User: The target is an alkylphosphonate utilization protein from Flavobacteriaceae.

Target sequence: EDDENKVIHRDVNGVILSTGDSVVLIKDLKVKGSSMVAKQGTSVRNIRLDHENAEYIEGRVDGQTIVIITQYVKKI

Starting nanobody, numbered sequentially rather than by an antibody scheme: QVKLEESGGGLVQAGGSLRLSCAASERTSSIYAMAWFRQAPGAEREFVAVIRWSGGSTYYADSVKGRFTISRDNAKVTVYLQMNNLKREDTAVYFCAVITGVGLTNLRGGGDYWGQGTQVTVSS

Modelled complex:
Amino acid sequence: EDDENKVIHRDVNGVILSTGDSVVLIKDLKVKGSSMVAKQGTSVRNIRLDHENAEYIEGRVDGQTIVIITQYVKKI
Amino acid sequence: QVKLEESGGGLVQAGGSLRLSCAASERTSSIYAMAWFRQAPGAEREFVAVIRWSGGSTYYADSVKGRFTISRDNAKVTVYLQMNNLKREDTAVYFCAVITGVGLTNLRGGGDYWGQGTQVTVSS
């Protein structure tokens, strides 16, 4: 049996996320370390997965690398 | 509530090396990443390096790649910055930061807790 600690990232609807996917924010969210408030519907491109934490992904928004909780995104 | 203590700064000749340390207090509830930033006189604070606490993956500013190495000791809740081949342009106050992962955070601009800074001066 596979005993690895592989994590699977899922969007708010349970859809599996992969590195390189694009997602959209499902609500308005403030971004720490930036003056940006990311609006609902904002595209987050070229996501990367936190291979040890299923709740977190990283993605690019307006030239910034943002750490995001997957429950806030929907795969497009 | 989280207290960050930097150490290891000082005066060093160009081409030299220094190792910075930053220890976080026991009251840190969780850590997503720890980072180093620096601020030269008259300049904005700039990103230097970040290390993700789980897994230890790193990212560096282009200006320090190949010369600086960030590392961590999870048991001591401590991050290090090994600075080699130092240049006059590296002169700055170096700040340690903690990223907790609560909310959305700019990985290269964010910090929930900050140290007081340690001075690094590189002379010719």

All structures and binding outcomes here are computer predictions, not measurements.

What does Asn106Ile do in the binder's CDR3?

Expert: Predicted affinity falls sharply. Asn106 pairs its backbone with the target's Lys32, lies against Gly33 and hydrogen-bonds to Gln64. Isoleucine has no polar side chain to serve Gln64, which may matter, but the variant has no reliable pose to inspect.

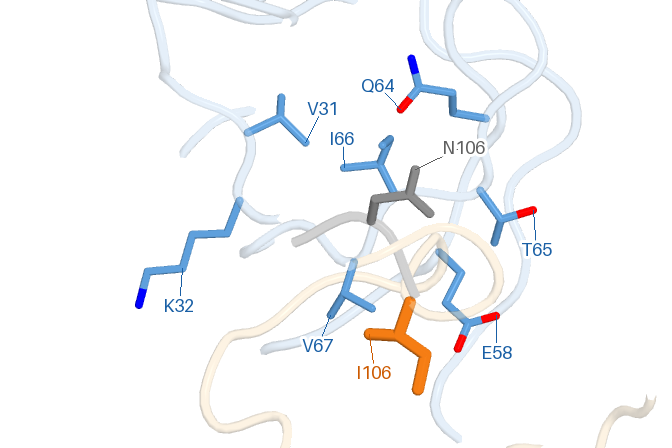
Asn106Ile is overlaid on the earlier pose near the target's Lys32 and Gln64, with the old side chain gray, the new one orange and target residues blue. Each close-up shows one of several predicted models, with close polar atoms joined by dashes; the text goes by what most predictions agree on, which may be fewer bonds.

User: And Asn106Gly?

Expert: It is also predicted to bind far worse, with no dependable pose. Since both a bulky hydrophobe and the absence of a side chain are disfavored, the likely common loss is asparagine's amide. Asn106 stays.

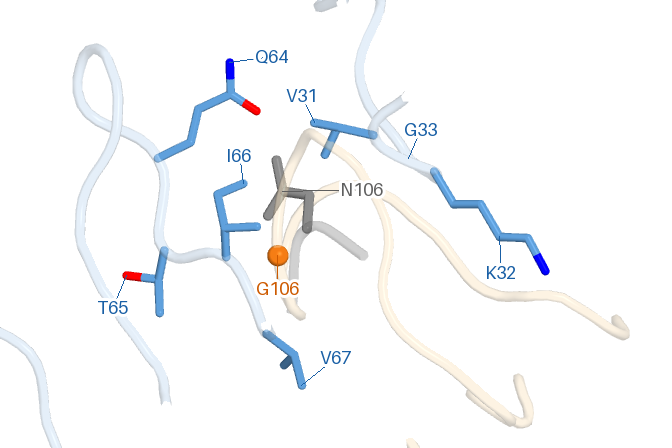
Asn106Gly is overlaid on the earlier pose beside the target's Lys32, Gly33 and Gln64.

User: What about Tyr32Leu in CDR1?

Expert: Predicted affinity rises, making this the best design so far. Leucine keeps tyrosine's packing on the target's Tyr56 and Val67 but gives up its hydrogen bond to Glu58. In CDR2, Ser57 now bonds to that glutamate and Arg52 gains the target's Asp50 and Val67, though Ser54 leaves Glu52. The smaller side chain may let CDR2 settle closer.

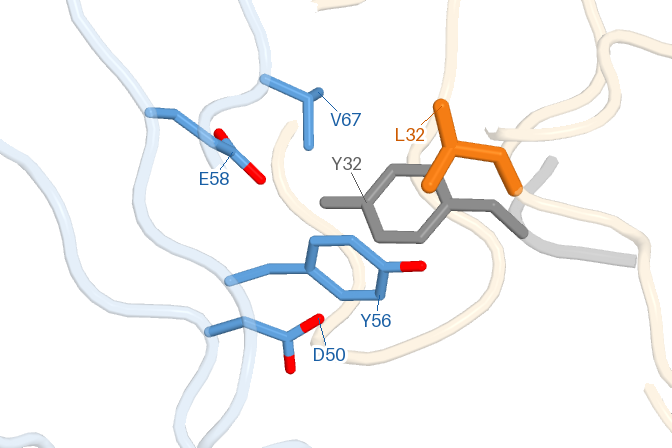
Tyr32Leu is shown with the target's Asp50, Tyr56, Glu58 and Val67.

User: With Leu32 in place, how does Asp112Gln in CDR3 fare?

Expert: The calculation disfavors it. Asp112 forms a salt bridge with the target's Lys32, which neutral glutamine cannot reproduce. That probably explains the drop, although the new pose is uncertain.

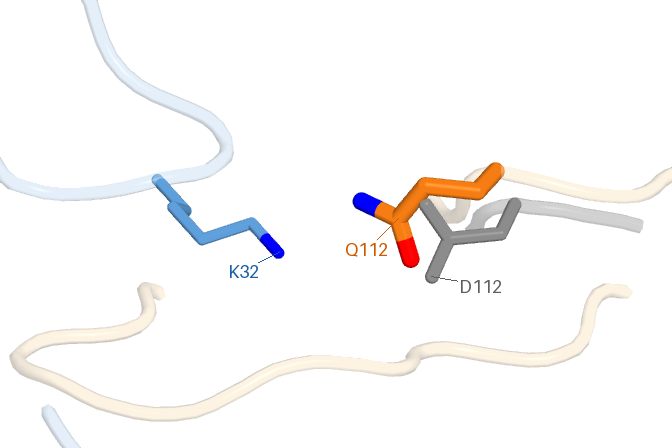
Asp112Gln is shown beside the target's Lys32.

User: What happens with Ser54His+Arg108Asn, in CDR2 and CDR3?

Expert: The pair is predicted to be very damaging. Ser54 hydrogen-bonds to the target's Asp50, where histidine may be too large, while Arg108 sits near the like-charged Arg60 of the target. Without a trustworthy pose or separate swaps, neither can be blamed.

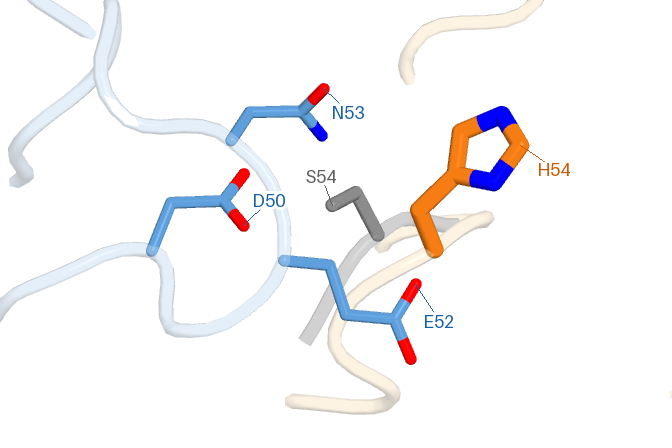
Ser54His is shown near the target's Asp50, Glu52 and Asn53.

User: And Leu32Tyr+Leu104Ala?

Expert: Predicted affinity drops steeply, and no clear pose emerges. Leu104, in CDR3, covers a hydrophobic patch that includes the target's Leu29, Val31, Ile66 and Ile68, and alanine would cover less of it. But restoring the binder's Tyr32 also undoes a favorable swap, so alanine's own effect is unknown.

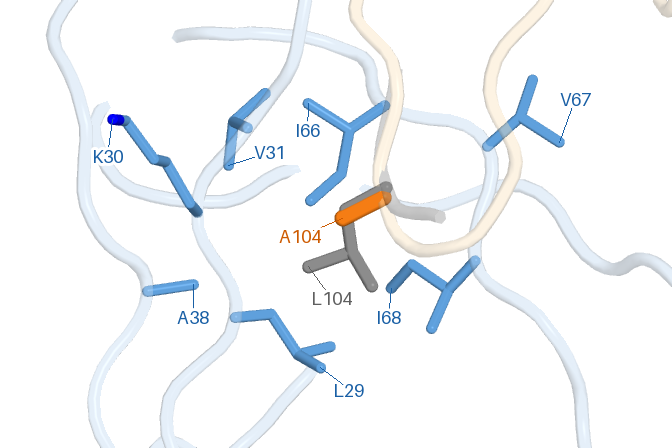
Leu104Ala is shown among the target's Leu29, Val31, Ile66 and Ile68.

User: How about Ser54Asp+Leu104Ile?

Expert: This design is predicted to bind worse. Asp54 trades serine's bond to the target's Asp50 for one to Asn53, perhaps avoiding a like charge. Ile104 holds the central hydrophobic patch but misses the target's Leu25 and Tyr72. The binder's Ser57 and Asn106 also lose hydrogen bonds, while Gly103 gains one, so the cause is hard to assign.

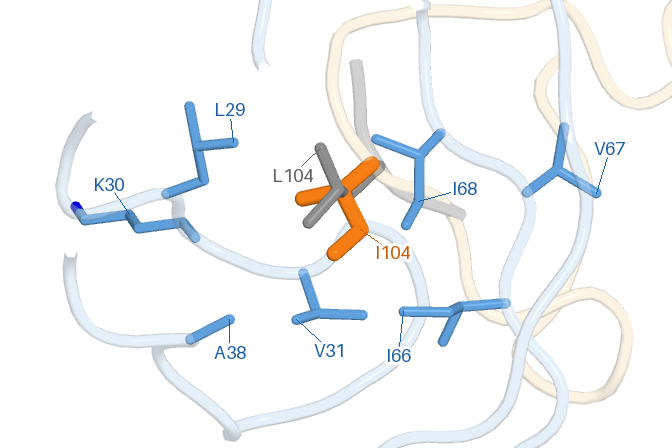
Leu104Ile is shown against the target's Leu29, Val31, Ile66 and Ile68.

User: What does Tyr59Asn+Gly109Asn do?

Expert: The calculation strongly disfavors it and yields no convincing pose. Tyr59, in CDR2, lies across the target's Arg48, Glu58 and Thr65 and hydrogen-bonds to Glu58, a span asparagine is probably too short to cover. Gly109 only grazes the target's Gly33, but replacing it could also strain CDR3.

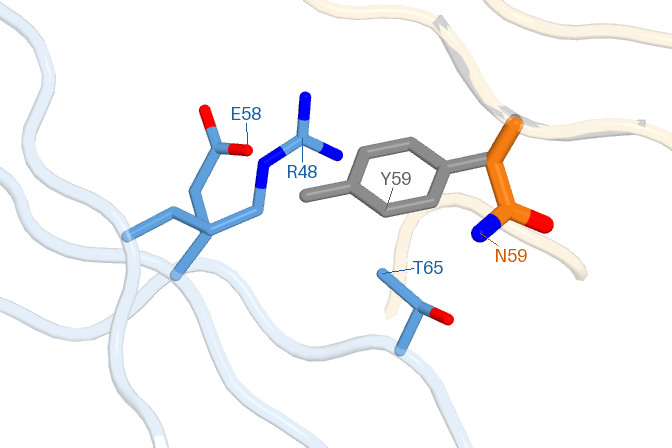
Tyr59Asn is overlaid on the earlier pose by the target's Arg48, Glu58 and Thr65.

User: And Thr105Arg+Arg108Lys, both in CDR3?

Expert: Predicted affinity falls a long way, leaving the pose unresolved. Thr105 pairs its backbone with the target's Val67 and rests against Lys32. Arginine there would put a positive charge beside that lysine, while Lys108 keeps one near the target's Arg60. Repulsion is a plausible cause.

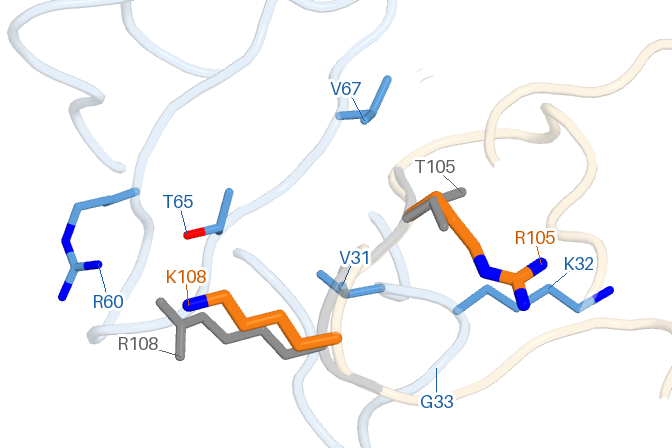
Thr105Arg+Arg108Lys is shown with the target's Lys32, Arg60, Thr65 and Val67.

User: What about Arg108Glu?

Expert: It is predicted to be advantageous, and becomes the best design so far. The like-charge pairing with the target's Arg60 turns into a salt bridge, and Glu108 also packs against and hydrogen-bonds to Thr65. Elsewhere, the binder's Arg72 gains a salt bridge to the target's Glu52. Matching the local charge is the likely benefit.

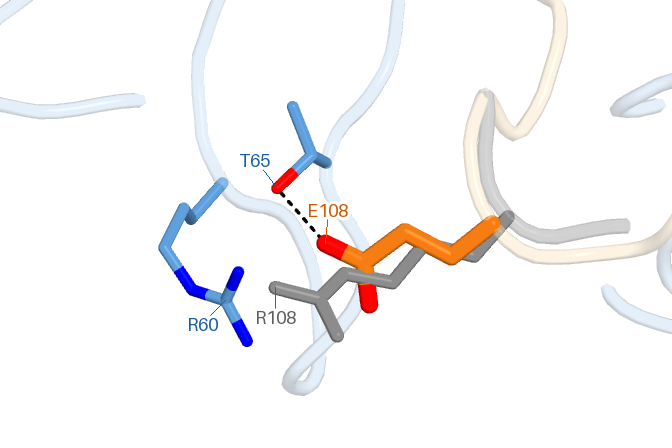
Arg108Glu is shown with the target's Arg60 and Thr65.

User: Keeping Glu108, what comes of Tyr59Pro+Gly109Gln?

Expert: It is predicted to bind much worse, without a credible pose. Proline removes the ring and hydroxyl that meet the target's Arg48, Glu58 and Thr65, and may distort the binder's backbone. Gly109 again changes alongside Tyr59, so their roles remain entangled.

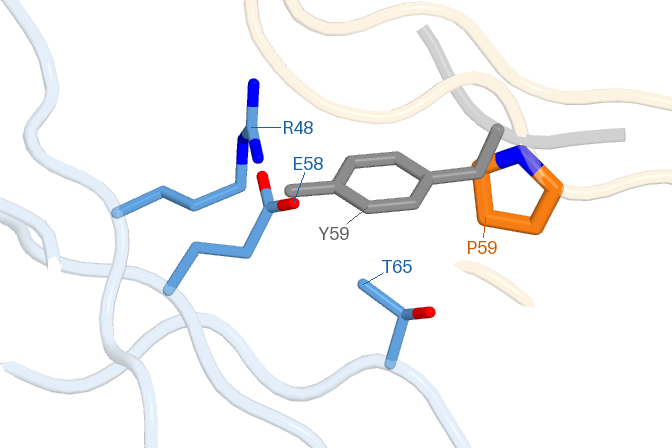
Tyr59Pro is shown near the target's Arg48, Glu58 and Thr65.

User: How does Val102Ala+Leu104Ala fare in CDR3?

Expert: The calculation favors it, so it is now the best design so far. Val102 only brushes the target's Tyr56, whereas Ala102 packs on Lys32. Ala104 gives up the target's Ile66 and Ile68 but keeps Leu29, Val31 and the backbone bond to Lys32. The binder's Gly103 gains a backbone bond to Ile69, and its Leu32 picks up Tyr56. Smaller side chains may let the loop lie closer. Neither swap earns sole credit, but Leu104 is evidently dispensable in this setting.

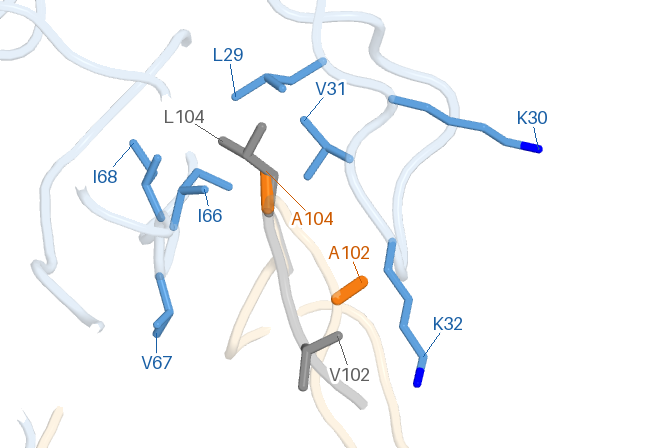
Val102Ala+Leu104Ala is shown with the target's Leu29, Val31, Lys32 and Ile66.

User: With both alanines retained, what about Leu32Trp+Thr105Leu?

Expert: Predicted affinity plunges, and the pose cannot be trusted. Tryptophan may crowd the spot where the binder's Leu32 meets the target's Tyr56 and Val67. Leucine could equally disturb the backbone pairing that Thr105 makes with Val67.

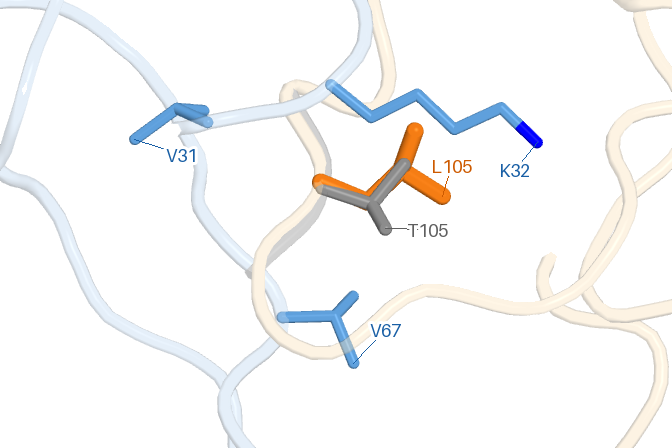
Thr105Leu is shown beside the target's Val31, Lys32 and Val67.

User: And Ala104Trp?

Expert: This swap is predicted to be damaging. Tryptophan loses the target's Val31 but reaches Leu25, Ile68, Ile69 and Tyr72, and adds a backbone bond to Val67. However, the binder's Ala102, Gly103 and Leu32 lose the contacts gained with the double alanine design. The ring seems to win its packing at the expense of its neighbors.

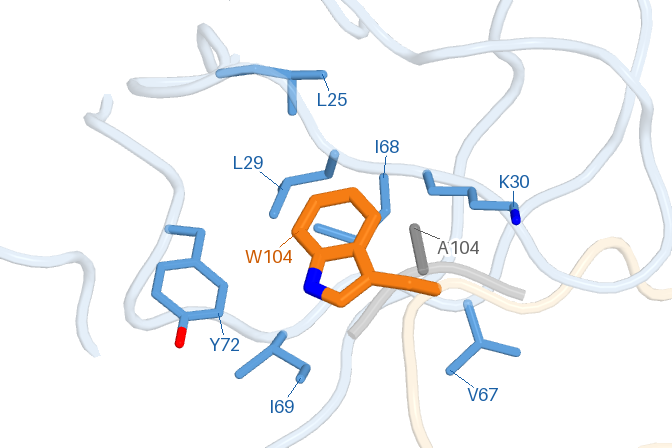
Ala104Trp is shown among the target's Leu25, Leu29, Ile68, Ile69 and Tyr72.

User: What does Gly55Lys do in CDR2?

Expert: Predicted affinity falls. Glycine's backbone bond to the target's Glu52 gives way to lysine's bond to the Leu49 backbone, packing on Asp50 and a salt bridge with Glu58. Yet the binder's Arg52 loses packing on Glu58, Ser57 loses its bond there, and Glu108 loses its bond to Thr65. Lysine may be competing for an already occupied partner.

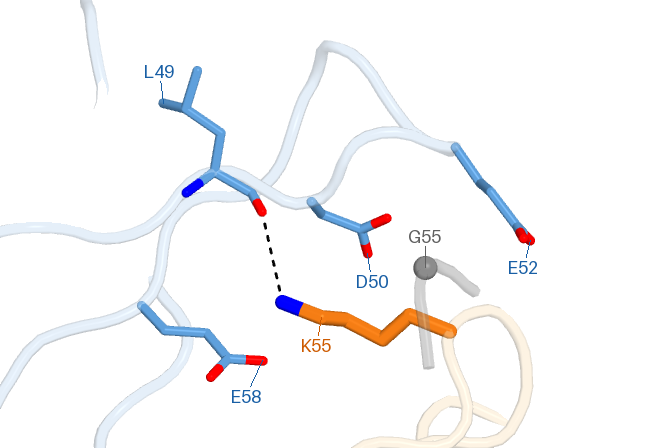
Gly55Lys is shown with the target's Leu49, Asp50, Glu52 and Glu58.

User: How about Gly101Tyr+Gly103Ser in CDR3?

Expert: The pair is predicted to bind better and gives the best design so far. Gly101 hardly reaches the target, but Tyr101 packs on its Tyr56 and Val67 and hydrogen-bonds to Asp50 and Asn53. Ser103 keeps the backbone bond to Ile69 and adds contact with Tyr72. The binder's Leu32 and Arg52 cede some packing, while Ser54 and Ser57 gain contacts. Tyrosine appears to suit this partly polar site, though either swap may contribute.

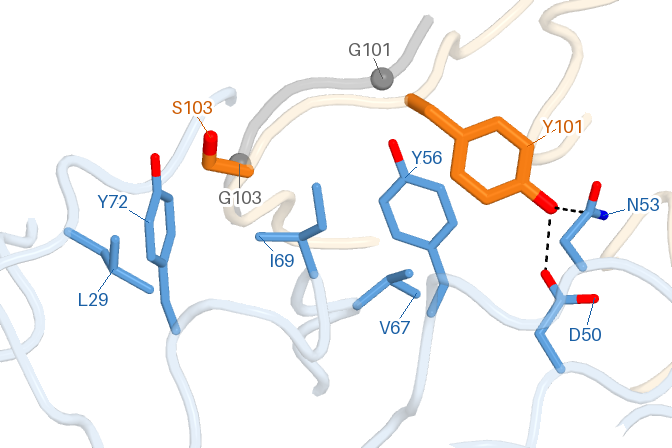
Gly101Tyr+Gly103Ser is shown with the target's Asp50, Asn53, Tyr56, Val67 and Tyr72.

User: From there, what about Tyr101Phe?

Expert: It is disfavored by the calculation. Phenylalanine still meets the target's Tyr56 but loses the bonds to Asp50 and Asn53, and the binder's Arg52 takes over the contact with Val67. Since only the hydroxyl is removed, that group probably helps anchor the ring.

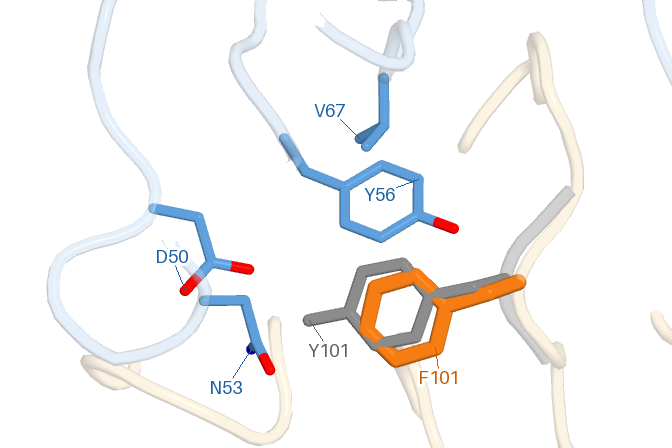
Tyr101Phe is shown near the target's Asp50, Asn53, Tyr56 and Val67.

User: And Asn106Ile on the best design so far?

Expert: Predicted affinity again falls sharply. Isoleucine packs on the target's Val31, Gln64 and Ile66, but asparagine's hydrogen bonds to Gln64 and the backbones of Lys32 and Gly33 disappear. The binder's Ser57 also lets go of Arg48. Hydrophobic contact seems a poor substitute for that polar network.

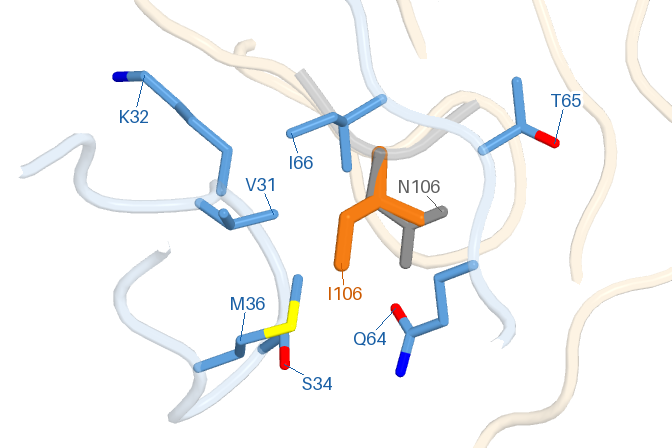
Asn106Ile is shown with the target's Val31, Lys32, Gln64 and Ile66.

User: Which design is best overall, and what does this target want?

Expert: The best carries Tyr32Leu+Gly101Tyr+Val102Ala+Gly103Ser+Leu104Ala+Arg108Glu. It is predicted to bind far better than the start, with a confidently modelled interface.

Final sequence: QVKLEESGGGLVQAGGSLRLSCAASERTSSILAMAWFRQAPGAEREFVAVIRWSGGSTYYADSVKGRFTISRDNAKVTVYLQMNNLKREDTAVYFCAVITYASATNLEGGGDYWGQGTQVTVSS

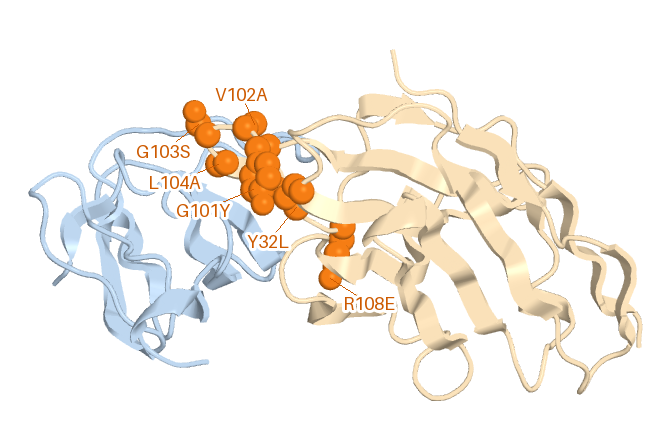
The final complex shows the target in pale blue, the binder in pale orange and the side chains that differ from the start as orange spheres.

The predictions favor a CDR3 whose residues 103 to 107 pair their backbone with the target's Lys32, Thr65, Val67 and Ile69. They favor small side chains at binder positions 102 to 104, Asn106 for its hydrogen bonds, and Tyr101 with its hydroxyl toward the target's Asp50 and Asn53. Acidic residues suit positions 108 and 112, near the target's Arg60 and Lys32.

Outside CDR3, leucine is preferred to tyrosine at binder position 32, against the target's Val67. In CDR2, Arg52, Ser54, Ser57 and Tyr59 engage the target's Arg48, Asp50 and Glu58. Ser54, Tyr59, Thr105 and Gly109 are best kept, though they change only in paired swaps.

The predictions argue against replacing Asn106, neutralizing Asp112, placing arginine at 108, or adding tryptophan at 104 or lysine at 55, where new contacts come at the cost of existing ones.